The starting design was a nanobody directed against thioredoxin, a small redox protein, and it sat mainly on the target's loops, with CDR3 making most of the contacts. All structures and effects on binding described here were computed, and none was tested by experiment.

Thioredoxin sequence: MSGKIVDITNDIFQEAVVKADVPVVVDFWASWCGPCRMVAPIMEELAEEFDGKIKVSKVNVDDQGELAAQFRIMSIPTVLIFKDGQIAEKIVGARAKGEFVELIEKHL

Starting nanobody sequence: EVQLVESGGGLVQPGGSLRLSCAASGFTVGSVRMAWYRQAPGKGRELVAGISKDGDLIYADSVKGRFTISRDNAKNTLYLQMNSLRPEDTAVYYCAAYIMSPNGIDAEIHWGQGTLVTVSS

Structure prediction before any mutation:
């Protein structure tokens, strides 16, 4: 699988997410989180399938607490879909790939 | 009902020490991942130290060697020993517990009310 998923930090968030010209899927996760491990391979599949149509990225909440707080992340995994710099979707918890695909396609 | 109650904050001089406590109820401290976070005025909340249910520890680089996270399962309490305190450690310190939701699809974050630590001469 291609490793095109970008690790987001507070420093690059504006350029990588807010200013992106395609929807950005952002996976808030941590290494200790069991359900997060179920979502990670789905994010890799989406990055490949929607290459050129979306960007897929991730935020480690232990390293990027300011971002997690800014977006009021109260549980993980939480996936946000940004469109034109604004939150278009919020998906809490491990979900099947088809649920993510449906939500992504709404904003293409 | 999950409750986390922090205590032990206060005013301390640079170089001093404090021990923070987080009394937990509604769950067993040793059964979940717990952590201390802090929030300085005008800043976002940041991870200070964490302990997994298996005892694995993590620390922010800024506190390594000075702070120690620990827990006492008999007292159902999480601790943060803070040594060699600096003015930049001034913040409200929060205890957090990560509790698996009933349906198993996410880990919910539960916060205490916070305890203020002020480090100044």

Residues are numbered sequentially along each chain, without an antibody numbering scheme. In CDR3, Ile105, Ala107 and Ile109 formed backbone-to-backbone hydrogen bonds with target Ala94, Ile76 and Met74, respectively. Binder Asp106 hydrogen-bonded to target Ser75, and binder Met100 lay against target Pro35. The target's Trp32 was met by Tyr98 of CDR3 and Arg33 of CDR1. That arginine also formed a salt bridge with target Asp62, against which framework Leu47 rested.

Each trial mutated the working design, meaning the best nanobody so far, and was ranked against it.

## Trial 1: Positions 33 and 107

Arg33 to Lys with Ala107 to Arg ranked far worse. The variant could not be placed reliably on the target, so its contacts were unknown. Lysine keeps the positive charge but lacks arginine's flat guanidinium group, while arginine at 107 adds bulk and charge. Either could have been responsible.

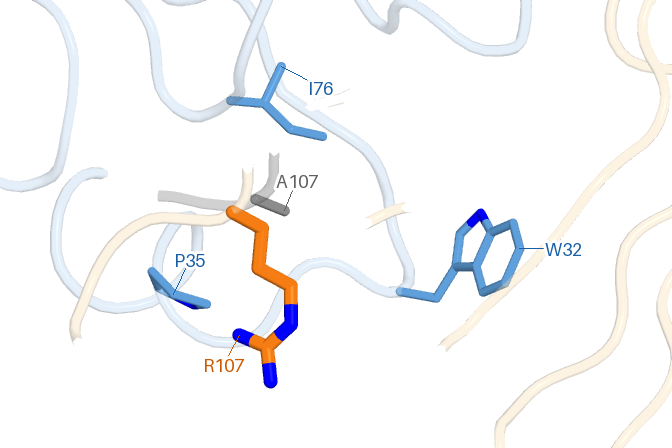
Ala107 to Arg is shown with target Trp32, Pro35 and Ile76, with the old side chain gray, the new one orange and target residues blue. These views use one predicted model apiece and draw its polar contacts as dashes; the text goes by what most predictions agree on, which may be fewer bonds.

## Trial 2: Positions 106 and 109

Asp106 to Pro with Ile109 to Leu ranked far worse, and no dependable binding arrangement emerged. Proline cannot reproduce aspartate's side-chain hydrogen bond to target Ser75. It may also have distorted the stretch of CDR3 that paired with the target's backbone, although its effect was not separated from the leucine's.

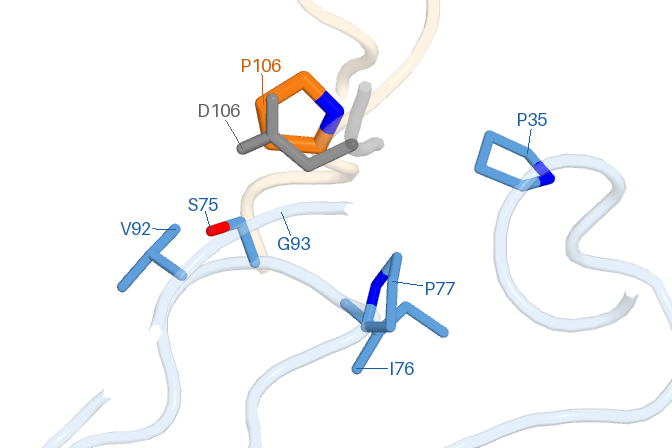
Asp106 to Pro is shown near target Ser75, Ile76 and Val92.

## Trial 3: Positions 33 and 98

Combining Arg33 to Asn with Tyr98 to Asp gave a variant that ranked far worse. Its position on the target was uncertain. Both original residues had leaned on target Trp32, and their short, polar replacements probably offered that ring too little surface. Asparagine also lacks the charge for a salt bridge with target Asp62.

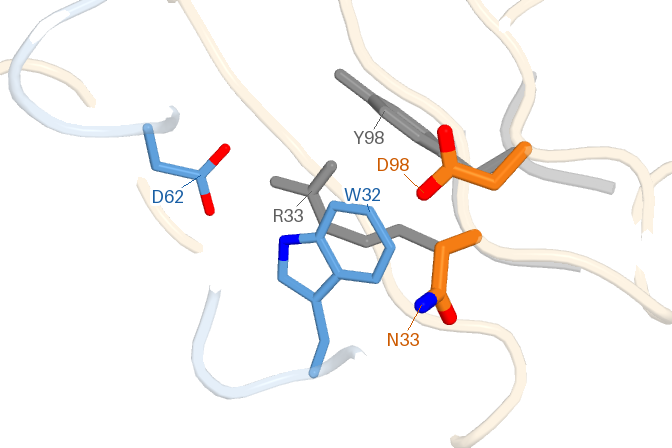
Arg33 to Asn and Tyr98 to Asp are overlaid on the working design's pose, beside target Trp32 and Asp62.

## Trial 4: Position 98

Tyr98 to Leu ranked about the same and was not kept. Leucine packed against target Trp32 as tyrosine had. This suggested that a sizeable hydrophobic side chain was enough here, with no special need for an aromatic ring or a hydroxyl.

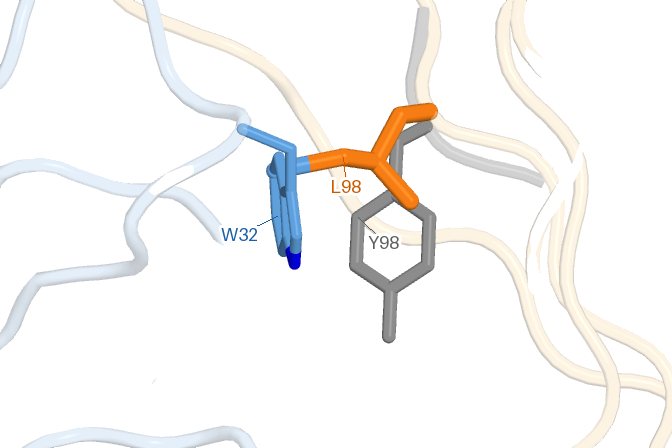
Tyr98 to Leu is shown beside target Trp32.

## Trial 5: Positions 33 and 109

With Arg33 to Tyr and Ile109 to Leu, the design ranked far worse. There was no trustworthy model of the complex to explain why. Tyrosine removed the charge that had paired with target Asp62, and leucine shifted the branch point of a side chain that had fitted against target Met74 and Ser75.

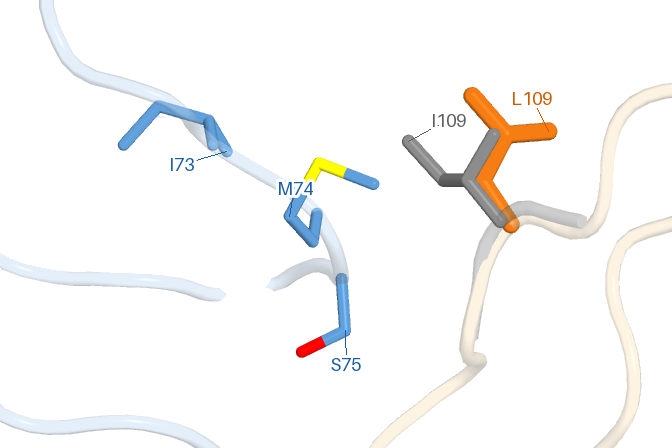
Ile109 to Leu is shown with target Ile73, Met74 and Ser75.

## Trial 6: Position 107

Ala107 to Leu ranked better and entered the working design. Alanine had supplied only a backbone hydrogen bond to target Ile76. Leucine kept that bond and reached target Trp32 and Cys33, apparently covering a hydrophobic patch that a methyl group had left open. Next door, binder Asp106 gained contact with target Val92.

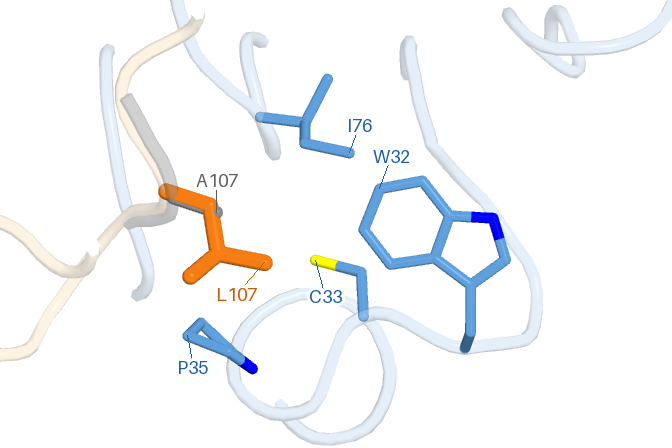
Ala107 to Leu is shown among target Trp32, Cys33, Pro35 and Ile76.

## Trial 7: Positions 106 and 107

Asp106 to Ser together with Leu107 to Arg ranked far worse. Serine lost the hydrogen bond to target Ser75 and only grazed its surroundings. Arginine still met target Trp32 and Ile76 but no longer Cys33, and binder Ile109 lost its packing against target Ser75. A missing polar contact and a charge on a hydrophobic patch may both have mattered.

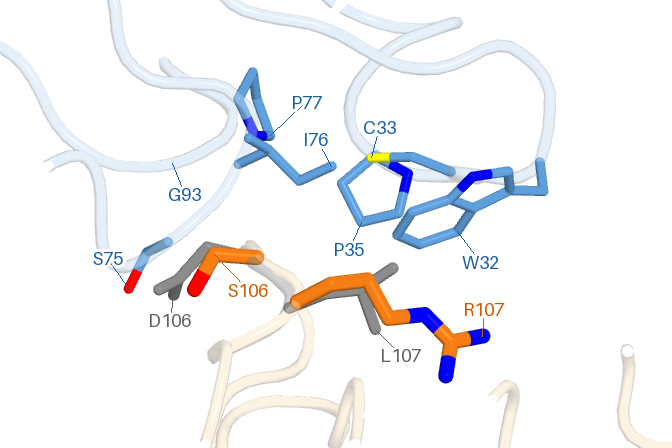
Leu107 to Arg and Asp106 to Ser are shown with target Trp32, Cys33, Ser75 and Ile76.

## Trial 8: Positions 107 and 109

The pair Leu107 to Asn and Ile109 to Val ranked worse. Asparagine added a backbone hydrogen bond to target Ser75 but gave up target Cys33, while valine held target Met74 and no longer reached Ser75. Binder Ile105 and Asp106 also lost packing. The extra hydrogen bond seemed not to compensate for a looser fit along CDR3.

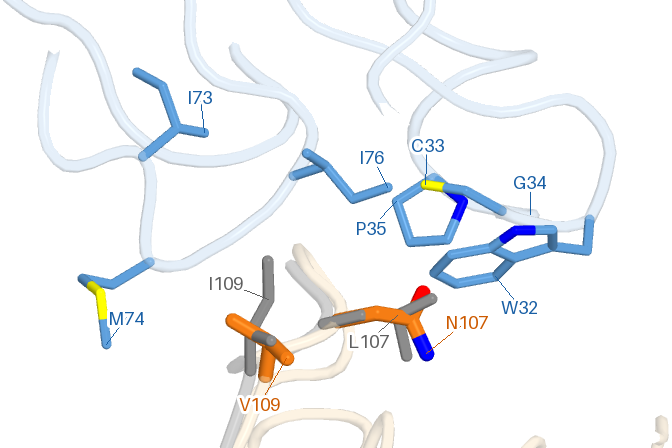
Leu107 to Asn and Ile109 to Val are shown with target Trp32, Cys33, Met74 and Ile76.

## Trial 9: Positions 33 and 106

Arg33 to Tyr with Asp106 to Gly ranked far worse. Tyrosine preserved the contact with target Trp32, but glycine lost the hydrogen bond to target Ser75 and the packing against Ser75 and Val92. The visible losses thus lay at position 106, where glycine may also have loosened the loop, though a cost from the tyrosine could not be excluded.

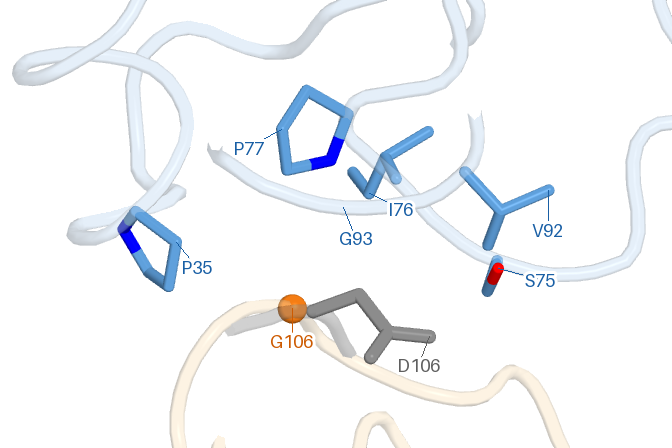
Asp106 to Gly is shown near target Pro35, Ser75 and Val92.

## Trial 10: Positions 52 and 100

Ser52 to Asn with Met100 to Phe ranked better, and both mutations were carried forward. In CDR2, serine had made no consistent contact, whereas asparagine brushed target Trp32. Phenylalanine lay against target Pro35 as methionine had, and binder Ile105 lost its packing against target Ala94. These small shifts did not clearly explain the gain.

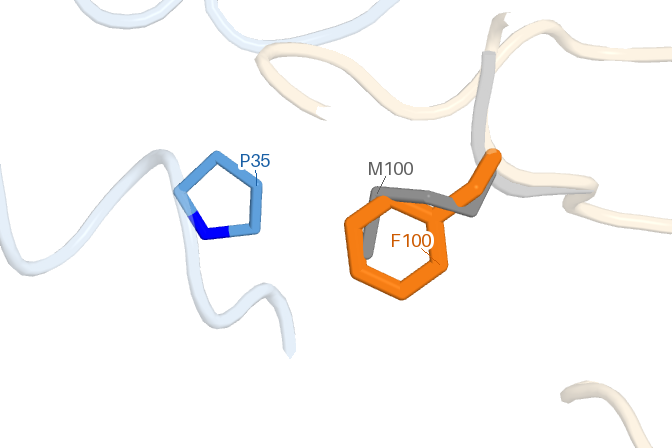
Met100 to Phe is shown beside target Pro35.

## Trial 11: Positions 33 and 52

When Arg33 to Thr was paired with Asn52 to Ser, the design ranked far worse. Neither new residue kept a steady hold on the target. Gone were arginine's packing against target Trp32, its salt bridge with target Asp62 and asparagine's light touch on the same tryptophan. The arginine was probably the larger loss, since it had made the more substantial contacts.

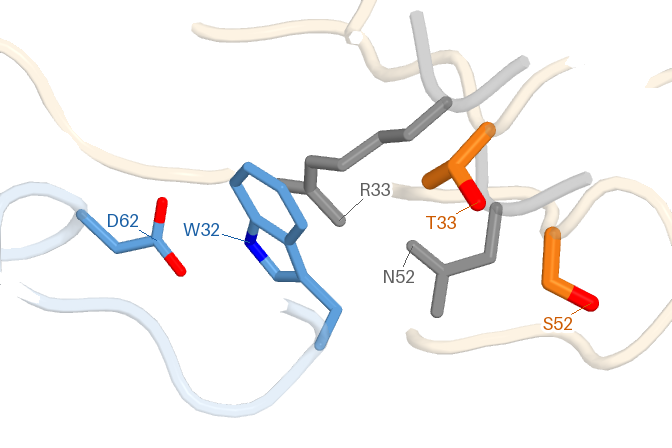
Arg33 to Thr and Asn52 to Ser are shown with target Trp32 and Asp62.

## Trial 12: Position 106

Asp106 to Ile ranked far worse and left the nanobody without a reliable placement. As a single mutation, it showed that this position mattered in its own right. Isoleucine's side chain cannot hydrogen-bond to target Ser75, and its branching close to the backbone may have fitted poorly.

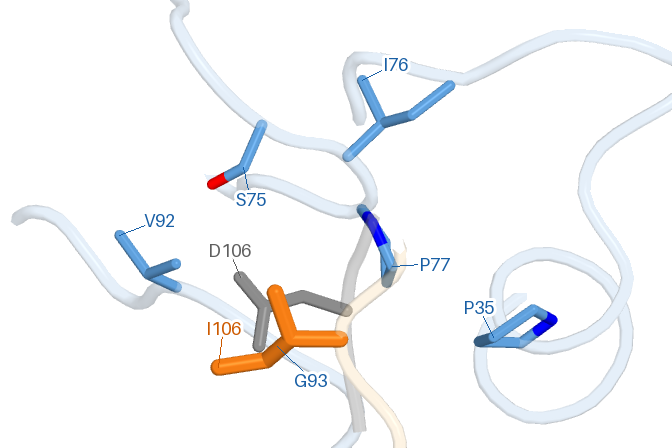
Asp106 to Ile is shown among target Ser75, Pro77, Val92 and Gly93.

## Trial 13: Positions 100 and 106

A variant carrying Phe100 to Trp and Asp106 to Met ranked worse. Tryptophan stayed on target Pro35. Methionine packed against target Ser75, Val92 and Gly93 but made no hydrogen bond, and binder Ile105 lost a contact with target Arg95. Packing alone seemed a poor substitute for aspartate's polar interaction, although the bulkier tryptophan could have contributed.

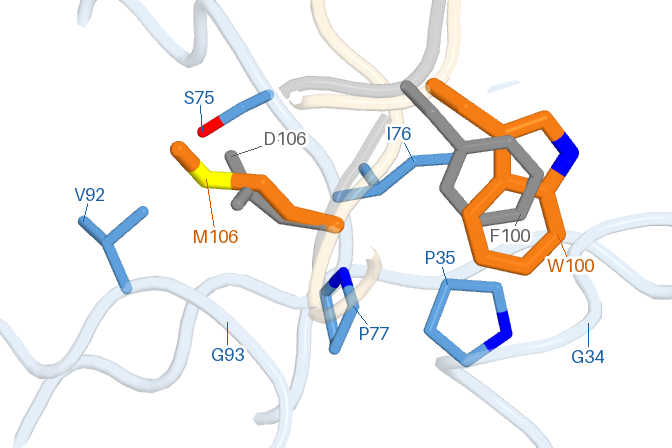
Asp106 to Met and Phe100 to Trp are shown with target Pro35, Ser75, Val92 and Gly93.

## Trial 14: Positions 58 and 100

Ile58 to Arg with Phe100 to Met ranked better and became the working design. Isoleucine had made no lasting contact, but arginine reached from CDR2 to form salt bridges with target Asp62 and Asp63. Framework Arg45 gained a backbone hydrogen bond with target Glu66, and binder Ile105 again packed against target Ala94. Because the restored methionine simply kept the contact with target Pro35, the new charge pairing was the likelier cause, though this trial did not isolate it.

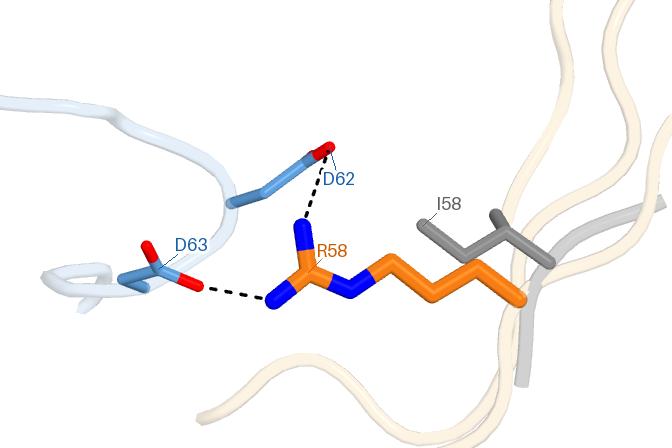
Ile58 to Arg is shown beside target Asp62 and Asp63.

## Trial 15: Positions 52 and 105

Asn52 to Ser with Ile105 to Thr ranked worse. Asparagine had by then settled against target Trp32, and serine lost that contact. Threonine retained isoleucine's contacts with target Gly93 and Ala94, while binder Asp106 shifted from target Val92 to Gly93. The cost could have come from less cover on the tryptophan, a more polar residue at 105, or both.

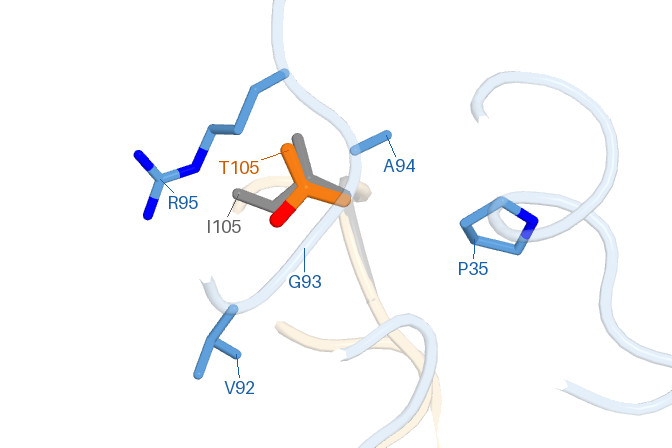
Ile105 to Thr is shown with target Val92, Gly93, Ala94 and Arg95.

## Trial 16: Position 105

Ile105 to Tyr left the ranking essentially unchanged, so isoleucine stayed. Tyrosine kept the packing and backbone hydrogen bond with target Ala94 and traded target Gly93 for Met38, while binder Asp106 lost contact with target Val92. The position appeared to have room for a larger side chain, with gains and losses roughly cancelling.

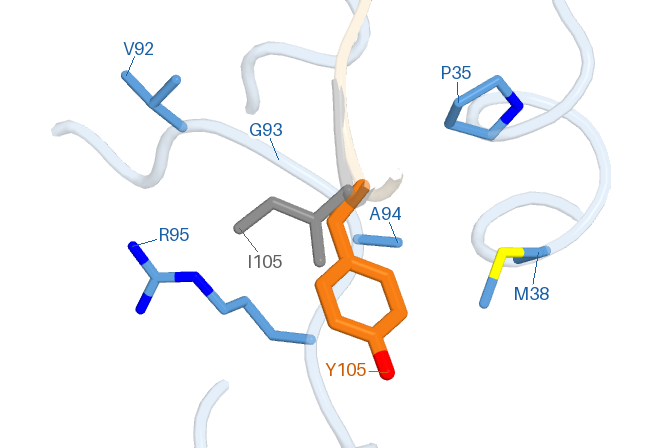
Ile105 to Tyr is shown near target Met38, Gly93 and Ala94.

## Trial 17: Position 107

Leu107 to Gln ranked worse. Glutamine kept target Cys33 and Ile76 and added a backbone hydrogen bond to target Ser75, but both it and binder Tyr98 lost contact with target Trp32. Binder Arg45 lost its bond to target Glu66, and binder Asp106 its packing against Ser75. New hydrogen bonds elsewhere, to target Ser31 and Asp62, did not rescue the variant, which suggested that hydrophobic cover on the tryptophan was worth more.

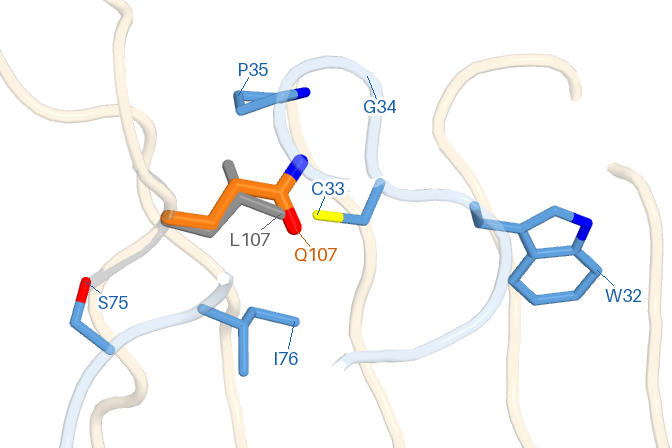
Leu107 to Gln is shown among target Trp32, Cys33, Ser75 and Ile76.

## Trial 18: Position 58

Reversing a charge, Arg58 to Glu ranked worse. The salt bridges with target Asp62 and Asp63 gave way to a negative charge close to Asp62, and binder Arg45 lost its bond to target Glu66. Binder Tyr37 gained a hydrogen bond to target Asp62 and binder Leu107 reached target Pro35, but these apparently did not offset the exchange of attraction for repulsion.

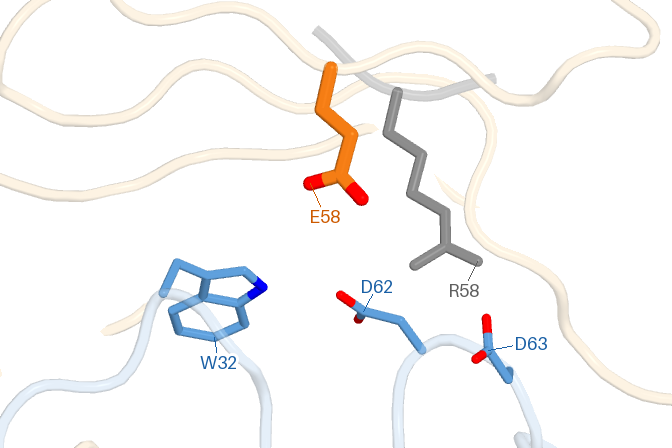
Arg58 to Glu is shown with target Trp32, Asp62 and Asp63.

## The final design

The best design overall was the one from trial 14. It differed from the start by Ser52 to Asn, Ile58 to Arg and Ala107 to Leu, ranked far better than the start, and had a confidently predicted interface.

Final nanobody sequence: EVQLVESGGGLVQPGGSLRLSCAASGFTVGSVRMAWYRQAPGKGRELVAGINKDGDLRYADSVKGRFTISRDNAKNTLYLQMNSLRPEDTAVYYCAAYIMSPNGIDLEIHWGQGTLVTVSS

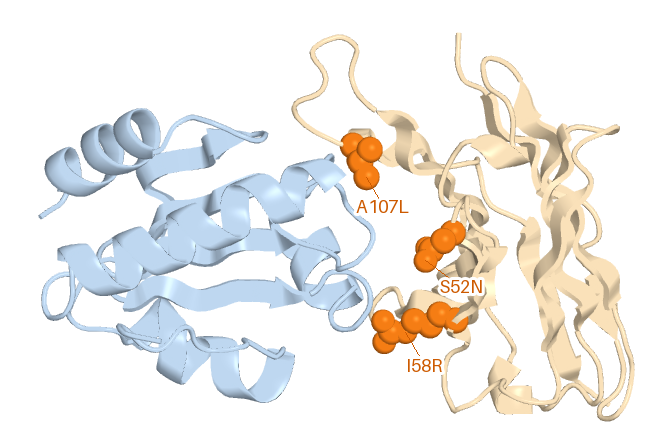
The final complex is shown with thioredoxin in pale blue, the nanobody in pale orange and the side chains that differ from the start as orange spheres.

## What this target wants from a binder

The predictions favored a CDR3 whose backbone paired with target Ala94, Ile76 and Met74 through binder positions 105, 107 and 109. Within that stretch they preferred aspartate at 106, hydrogen-bonded to target Ser75, and hydrophobic leucine at 107, against target Trp32 and Cys33. Position 105 accepted isoleucine or tyrosine. Isoleucine remained at 109, where alternatives were tried only in pairs.

Around target Trp32, the models favored tyrosine or leucine at binder position 98 and, less certainly, asparagine at 52. Methionine or phenylalanine at 100 covered target Pro35. The acidic patch at target Asp62 and Asp63 was best met by arginines at 58 and 33, the latter also lying against the tryptophan. Every variant lacking Arg33 ranked far worse, although each carried a second mutation.

For predicted affinity, the changes to avoid were replacing binder Asp106 or Arg33, putting a polar or charged side chain at 107, and placing a negative charge at 58. Extra hydrogen bonds did not pay when they came at the expense of hydrophobic packing around target Trp32 and Cys33.